User: The target is a DUF7673 domain-containing protein from Hyphomicrobiales: MSAALFPSGVEAYGALARLLDVAITDTGQGRRCANFVLAWWNAGQNGGFDLSDLWNVDDRLTSDMTTVFAYVARTPGGTYPVDYRDEIERVIALHRPAAEAA

The starting binder is a nanobody, numbered sequentially along its chain: QVQLVESGGGLVQAGGSLRLSCAASGYSLSGLDTGWYRQAPGKERELVAGITSDGIYTYYADSVKGRFTISRDNAKNTVYLQMNSLKPEDTAVYYCAAVDPRRGGRFYWGQGTQVTVSS

Co-folded model of the target and the binder:
């Protein structure tokens, strides 16, 4: 039995929505959830996800990250969460301020 | 423009059964992953059961495994939730949900149907 088809879209996008709710907070867990979501969105511009962050968020967030990861890994042709663009842009503004990089 | 309409909710005694239906109009369910969420008073909405667009894979919350069965009939553009051995803790508003697994991920929601399980 192939494990590649387990999470459905209702599971995965439910998990994404919960991760985004945390990612919009100015907290350590918020930053780690942002790191995860932004790695899916555009790692080239926003950075990747350090797997050690999985040890530094609440267990329910780790579970949601795992669900999204499995969904992304098995989705043919790659799929991006474009309907969440407004939420993701707010996450970028909070956790990736370009002015601070100077 | 997807419209989801739930039916089949109501009042039932503990141990009883209900079958919820979710009929879609304005769009075909045949490309969408679908599921049932529920929300009890004072609690967050939770995914109860899910089924992929091809019907091959199903998900059940631990609290309902063995008692609830999700199914879909793409020819009737409808998703079902058979609920057996109902308990008072199953009391909630049940929402039909759909998402396009190949696009953006925004949910389409029904209006909800009340299920009340009495002692």
């Amino acid at each position: 039995m192939s494990a590649a088809l387990f999470p459905s879209g209702v599971e995965a996008y439910g998990a994404l929505a919960r991760l985004l709710d945390v990612a919009i907070t100015d907290t350590g867990q918020g930053r780690r959830c942002a790191n995860f979501v932004l790695a899916w969105w555009n790692a080239g511009q926003n950075g990747g996800f350090d797997l050690s962050d999985l040890w530094n968020v609440d267990d329910r967030l780790t579970s949601d990250m795992t669900t999204v990861f499995a969904y992304v890994a098995r989705t043919p042709g790659g799929t991006y969460p474009v309907d969440y663009r407004d939420e993701i842009e707010r996450v970028i503004a909070l956790h990736r301020p370009a002015a601070e990089a100077a | 423009q997807v419209q989801l309409v739930e039916s089949g909710g109501g009042l039932v005694q503990a141990g009883g059964s209900l079958r919820l239906s979710c009929a879609a109009s304005g769009y075909s369910l045949s490309g969408l992953d679908t599921g049932w969420y529920r929300q009890a008073p004072g609690k967050e909405r939770e995914l109860v059961a899910g089924i992929t667009s091809d019907g091959i894979y199903t998900y059940y919350a631990d609290s309902v495994k063995g008692r609830f069965t999700i199914s879909r009939d793409n020819a009737k553009n409808t998703v079902y939730l058979q609920m057996n051995s109902l308990k008072p803790e199953d009391t909630a508003v049940y929402y039909c949900a759909a998402v396009d697994p190949r696009r953006g991920g925004r949910f389409y929601w029904g209006q909800g149907t009340q299920v009340t399980v009495s002692s």

Where do they meet?

Advisor: The binder's CDR1, CDR2 and framework meet target S8 to E11, where a loop enters a helix. CDR3 covers that helix out to G14 and reaches target Y71, D83, Y84 and E87. All structures and outcomes here are computed predictions, untested by experiment.

User: What about T to V at position 34, G to R at 104, G to T at 105 and F to Y at 107?

Advisor: The modelled interface deteriorates sharply, and no reliable pose emerges. In the starting binder, G104 and G105 hydrogen-bond through their backbones to target D83 and Y84. Side chains might hinder that close approach, but no single replacement can be blamed.

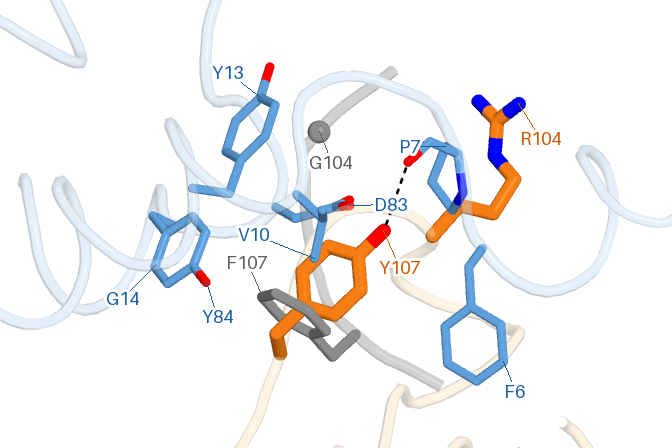
F to Y at 107 and G to R at 104 near target Y13 and D83, with old side chains gray, new ones orange and target residues blue. Each close-up shows one of several predicted models, with close polar atoms joined by dashes; only those that persist from model to model count as bonds in the text.

User: And T to Y at position 52, R to E at 102, G to Y at 104 and G to W at 105?

Advisor: The modelled interface deteriorates, with no dependable placement. Binder T52 originally rests against target S8, while R102 only grazes P76. Large rings replacing the CDR3 glycines could crowd the loop, though their effect is not isolated.

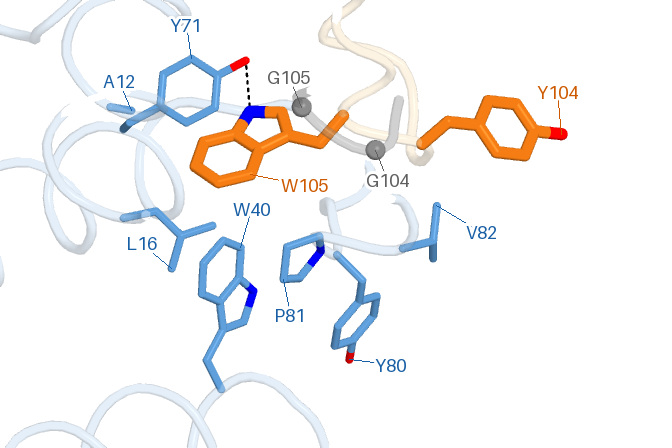
G to W at 105 and G to Y at 104, with target Y71, Y80 and V82.

User: How about T to F at position 34 alone?

Advisor: This candidate also makes the modelled interface deteriorate, leaving the pose uncertain. Binder T34 hardly reaches target V10, so lost contact explains little; the ring may be too bulky here.

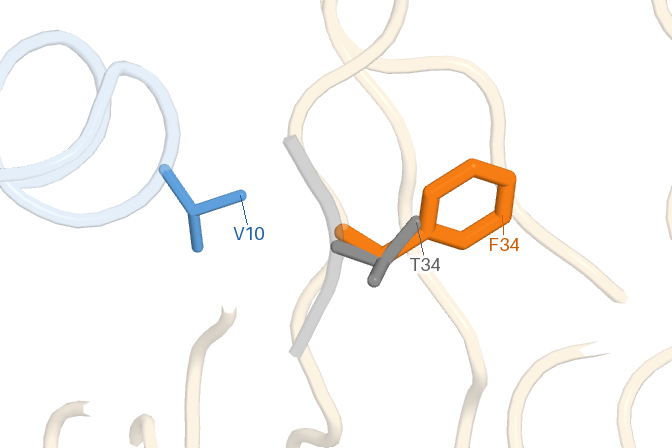
T to F at 34, beside target V10.

User: What does D to F at position 33 do?

Advisor: The modelled interface deteriorates severely. Binder D33 in CDR1 fits against target S8 and G9 and hydrogen-bonds to the G9 backbone. Phenylalanine's side chain cannot make that bond, which may be why no credible pose remains.

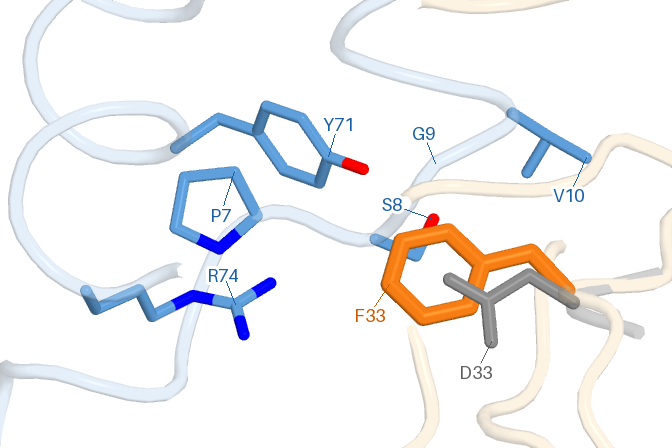
D to F at 33, overlaid on the earlier pose near target S8 and G9.

User: Suppose we combine D to Q at position 33, T to M at 34, Y to Q at 59 and G to I at 105?

Advisor: There is a large deterioration in the modelled interface, and the pose is unresolved. The replacements affect the binder's bonds to target G9 and Y84, and Y59's packing on target E11. Their shares cannot be separated, and the starting design remains the current lead.

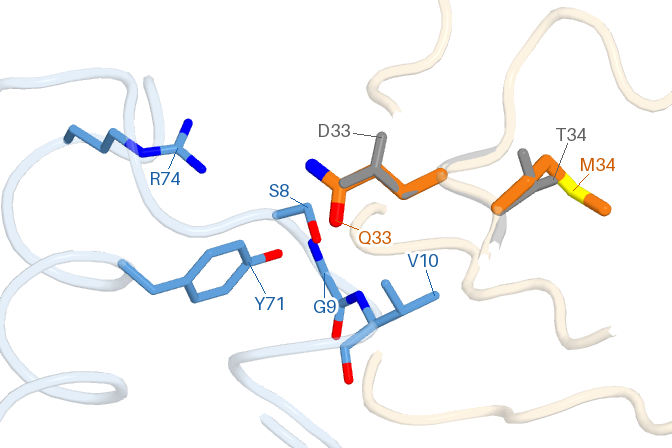
D to Q at 33 and T to M at 34, overlaid on the earlier pose near target G9 and V10.

User: What about G to A at position 50?

Advisor: The modelled interface improves, making this the current lead. Glycine at this CDR2 position scarcely touches target V10, whereas alanine packs against it, plausibly filling a small hydrophobic gap. Binder Y37 trades its hydrogen bond to V10 for packing, and binder Y57 gains contact with target S8 and a hydrogen bond to E11.

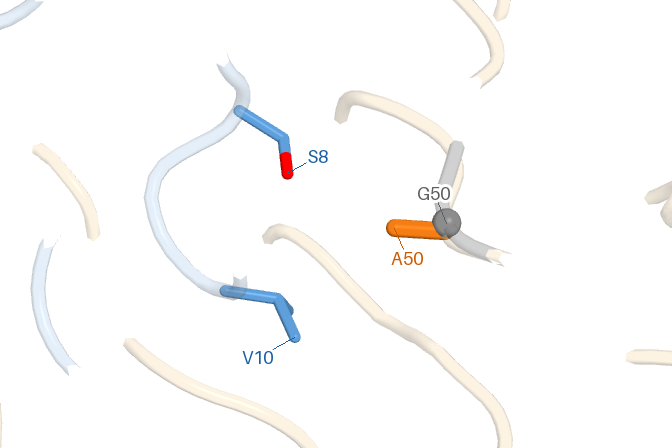
G to A at 50, with target S8 and V10.

User: With A50 kept, how does T to N at position 52 fare?

Advisor: The modelled interface deteriorates. Both side chains lie against target S8, so the contacts do not explain it. Threonine's branched shape may suit this spot better.

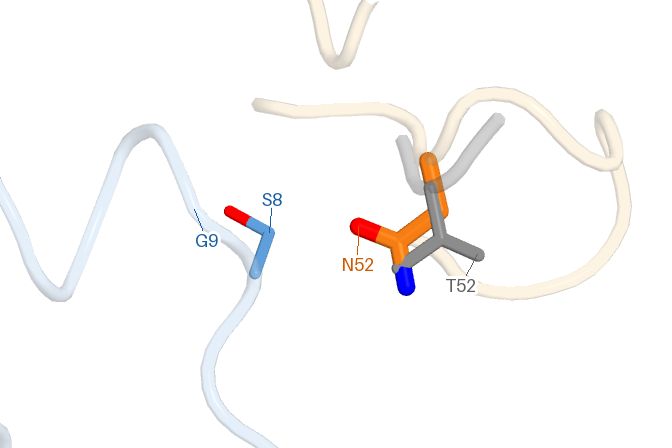
T to N at 52, next to target S8 and G9.

User: And Y to D at position 57?

Advisor: Here too the modelled interface deteriorates. Binder Y57 in CDR2 spreads across target A4 to S8 and hydrogen-bonds to E11; aspartate keeps only a contact with F6. Besides covering less, it brings a negative charge near E11, which may be the problem.

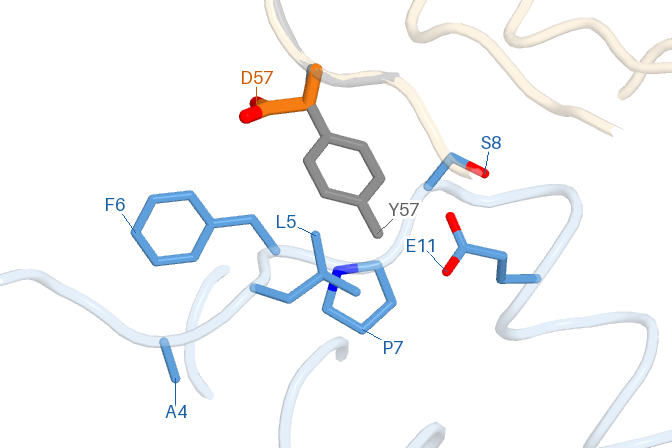
Y to D at 57, with target A4 to S8 and E11.

User: What happens with R to N at position 106?

Advisor: The result is a deterioration of the modelled interface. Either residue packs on target D83 and bonds to it through the backbone, and binder D33 even gains a salt bridge to target R74. The contacts leave this unexplained, although arginine's positive charge may suit the acidic neighbourhood.

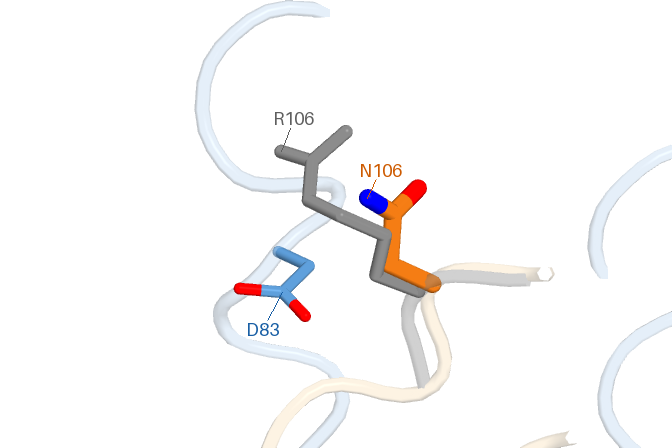
R to N at 106, beside target D83.

User: Consider Y to L at position 57, P to G at 101, G to R at 104 and F to T at 107.

Advisor: The modelled interface deteriorates greatly, with no trustworthy pose. In the current lead, P101's backbone bonds to target Y71 and F107 covers target V10, Y13 and G14. Exchanging rigid proline for glycine while enlarging G104 might reshape CDR3, but the cause is not isolated.

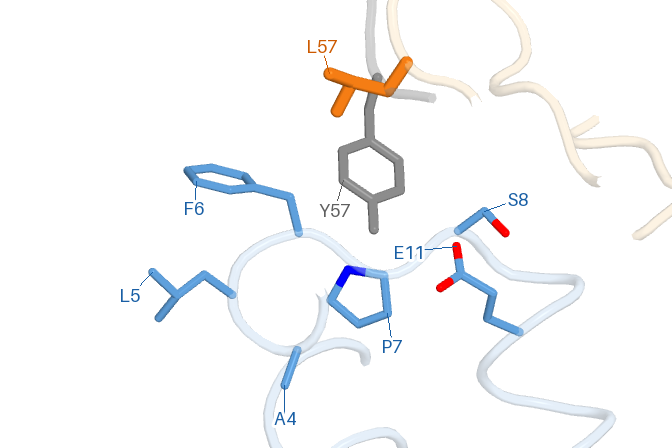
Y to L at 57, with target A4 to S8 and E11.

User: What of Y to M at position 57, D to G at 100, G to I at 104 and F to Y at 107?

Advisor: Again the modelled interface deteriorates steeply, and the binder's placement is unclear. Binder D100 only brushes target Y13, but the other positions make substantial contacts. Losing G104 recurs among these setbacks, though always alongside other replacements.

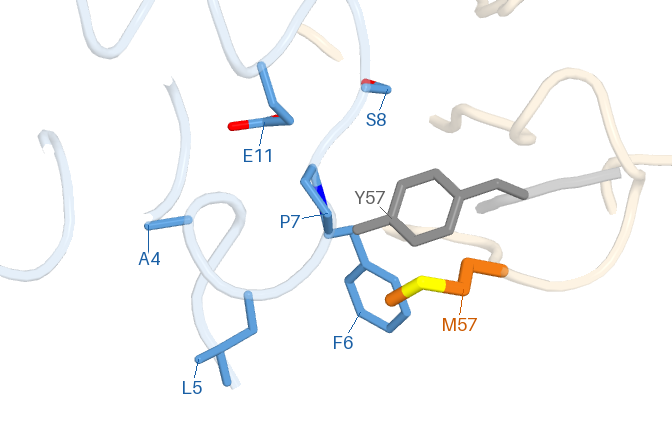
Y to M at 57, near target F6, S8 and E11.

User: And P to N at position 101 by itself?

Advisor: The modelled interface is essentially unchanged, so the current lead stays. Proline bonds to target Y71 through its backbone; asparagine uses its side chain and also packs against Y71. Preserving a link to that tyrosine may be enough.

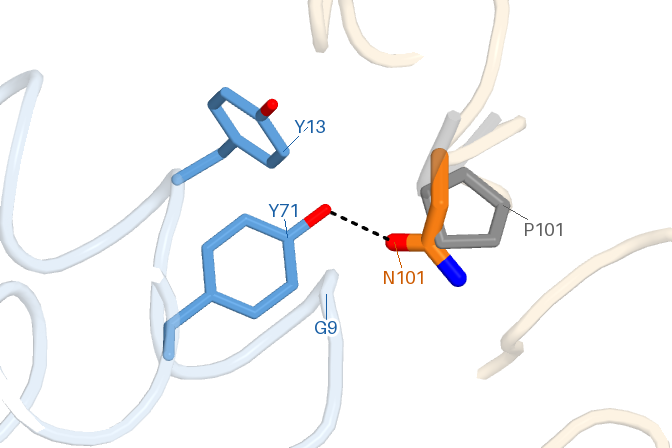
P to N at 101, with target G9, Y13 and Y71.

User: How about F to L at position 107?

Advisor: The modelled interface holds about level, and the replacement is not kept. Leucine gives up phenylalanine's contacts with target V10 and G14 but still packs on Y13. That suggests hydrophobic contact with Y13 suffices without an aromatic ring.

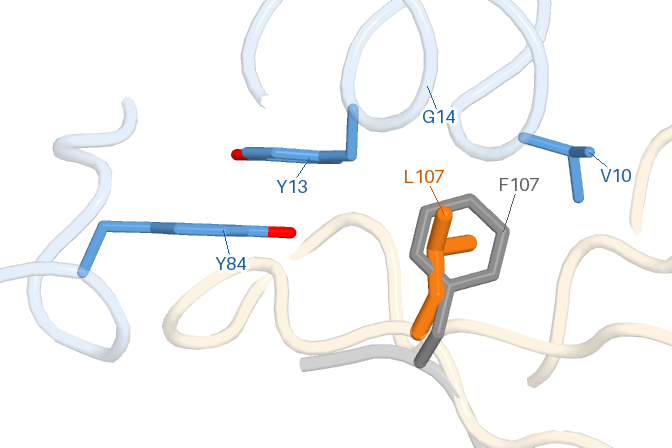
F to L at 107, with target V10, Y13 and G14.

User: What does A to P at position 50 give?

Advisor: It makes the modelled interface deteriorate. Proline keeps the contact with target V10 and adds E11, but binder L47 loses V10, Y59 loses E11, and G104 loses its backbone bond to target D83. Its constrained ring may shift how the binder sits.

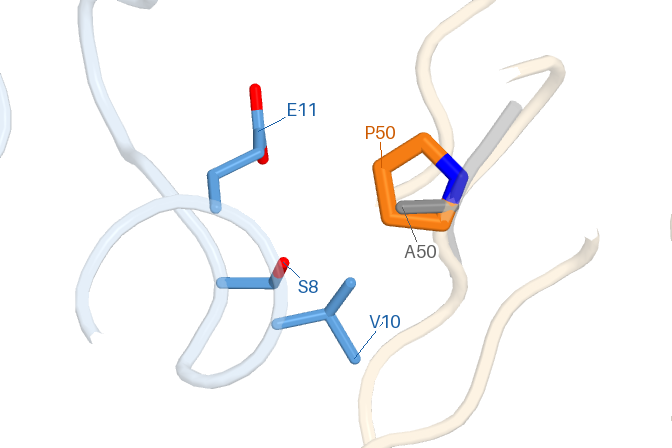
A to P at 50, beside target V10 and E11.

User: Take Y to E at position 57, R to L at 103, G to T at 104 and G to S at 105.

Advisor: The modelled interface deteriorates dramatically, and no convincing pose is found. Binder R103 has only marginal contact with target Y13 and Y80. The acid near target E11 and the loss of both CDR3 glycines are plausible causes, neither shown separately.

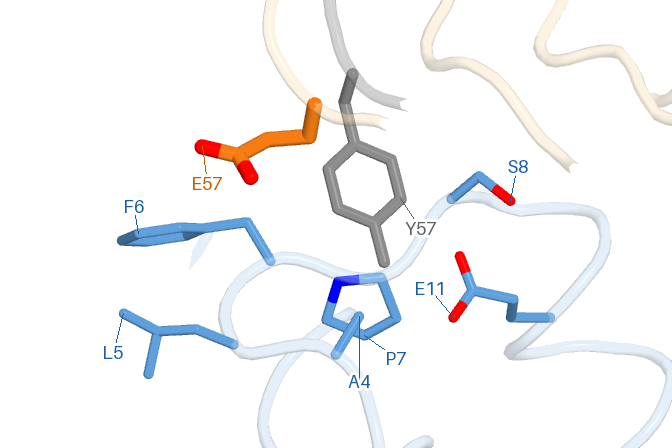
Y to E at 57, with target A4 to S8 and E11.

User: And D to K at position 33, Y to R at 57, Y to S at 59 and G to S at 105?

Advisor: A major deterioration of the modelled interface follows, without a settled pose. Positive charges might seem suited to target E11, but this candidate removes both binder tyrosines touching it, plus the aspartate bonded to target G9. Any of these losses, or that of G105, could contribute.

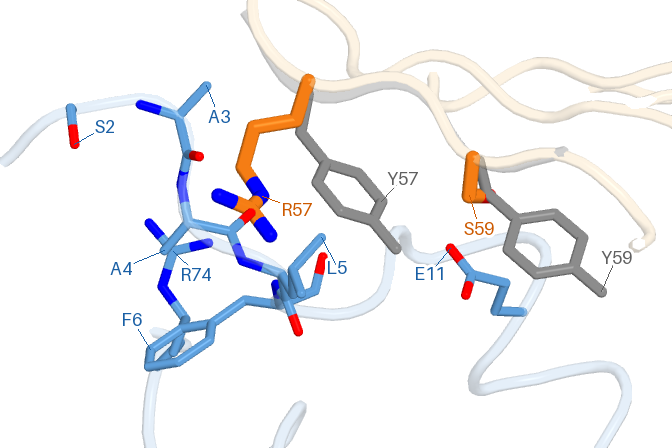
Y to R at 57 and Y to S at 59, overlaid on the earlier pose near target F6 and E11.

User: What about G to D at position 31, T to V at 34, Y to I at 57 and F to I at 107?

Advisor: The modelled interface improves, and this becomes the current lead, with all its replacements kept. Binder position 31 still has no lasting contact, and V34, like threonine, just skims target V10. I57 gives up tyrosine's contacts, while I107 keeps only target Y13.

Elsewhere, binder T58 gains a hydrogen bond to target E11, and G104 a backbone bond to target V82. Binder A50 moves from V10 to E11, and L47 loses both. A slight reseating may explain the gain, but no one replacement earns the credit. Y57's broad contact is evidently dispensable in this combination.

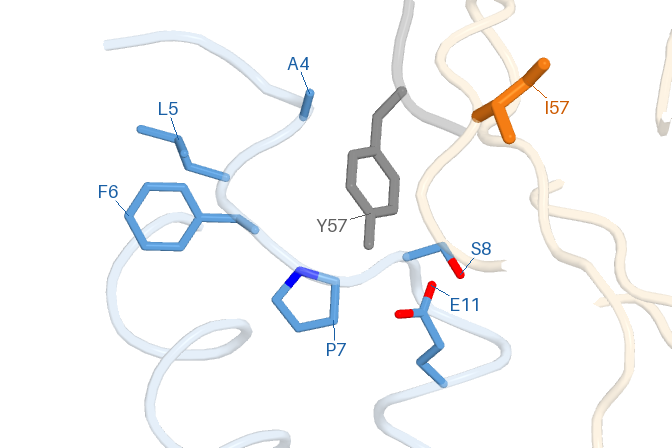
Y to I at 57, with target A4 to S8 and E11.

User: How does V to A at position 99 fare?

Advisor: The modelled interface deteriorates sharply. Binder V99 packs on target G9, V10 and Y13, and alanine no longer reaches Y13. Binder G104 and G105 also lose backbone bonds to target V82 and Y84, suggesting that valine helps seat CDR3.

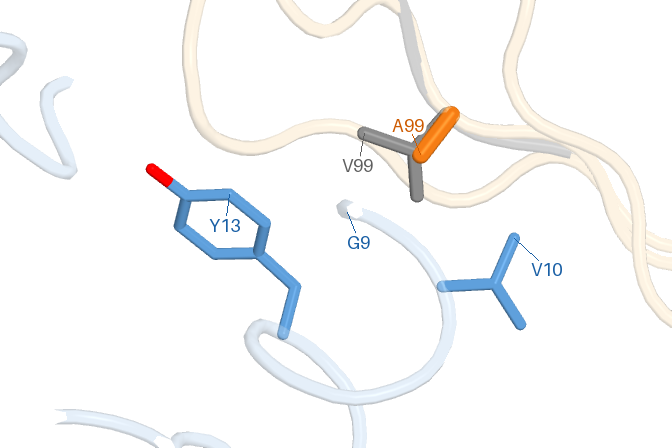
V to A at 99, with target G9, V10 and Y13.

User: Which design comes out best overall?

Advisor: The one carrying G to D at position 31, T to V at 34, G to A at 50, Y to I at 57 and F to I at 107: QVQLVESGGGLVQAGGSLRLSCAASGYSLSDLDVGWYRQAPGKERELVAAITSDGIITYYADSVKGRFTISRDNAKNTVYLQMNSLKPEDTAVYYCAAVDPRRGGRIYWGQGTQVTVSS

Its modelled interface is much improved over the start, though predicted with only moderate confidence.

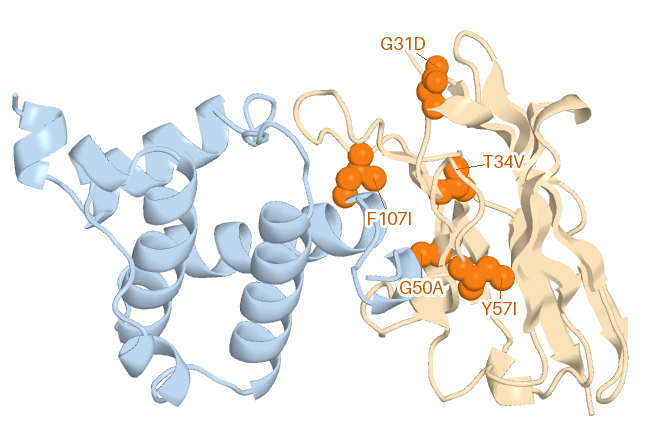
The final complex, target pale blue and binder pale orange, with side chains differing from the start as orange spheres.

User: What does this target want from a binder?

Advisor: The predictions favor compact hydrophobic side chains against target G9 to Y13: valine at binder position 99, alanine at 50, and a nonpolar residue at 107, where a ring is optional. They favor binder D33 bonding to target G9, T52 against S8, and T58 and Y59 meeting E11.

Along target V82 to Y84, they favor backbone hydrogen bonds from binder G104 and G105, although those glycines are only ever replaced in combinations. Binder R106 is also preferred, forming a salt bridge with target E87 in the final design.

They disfavor phenylalanine at binder positions 33 and 34, proline at 50, asparagine at 52 or 106, aspartate at 57, and shrinking V99.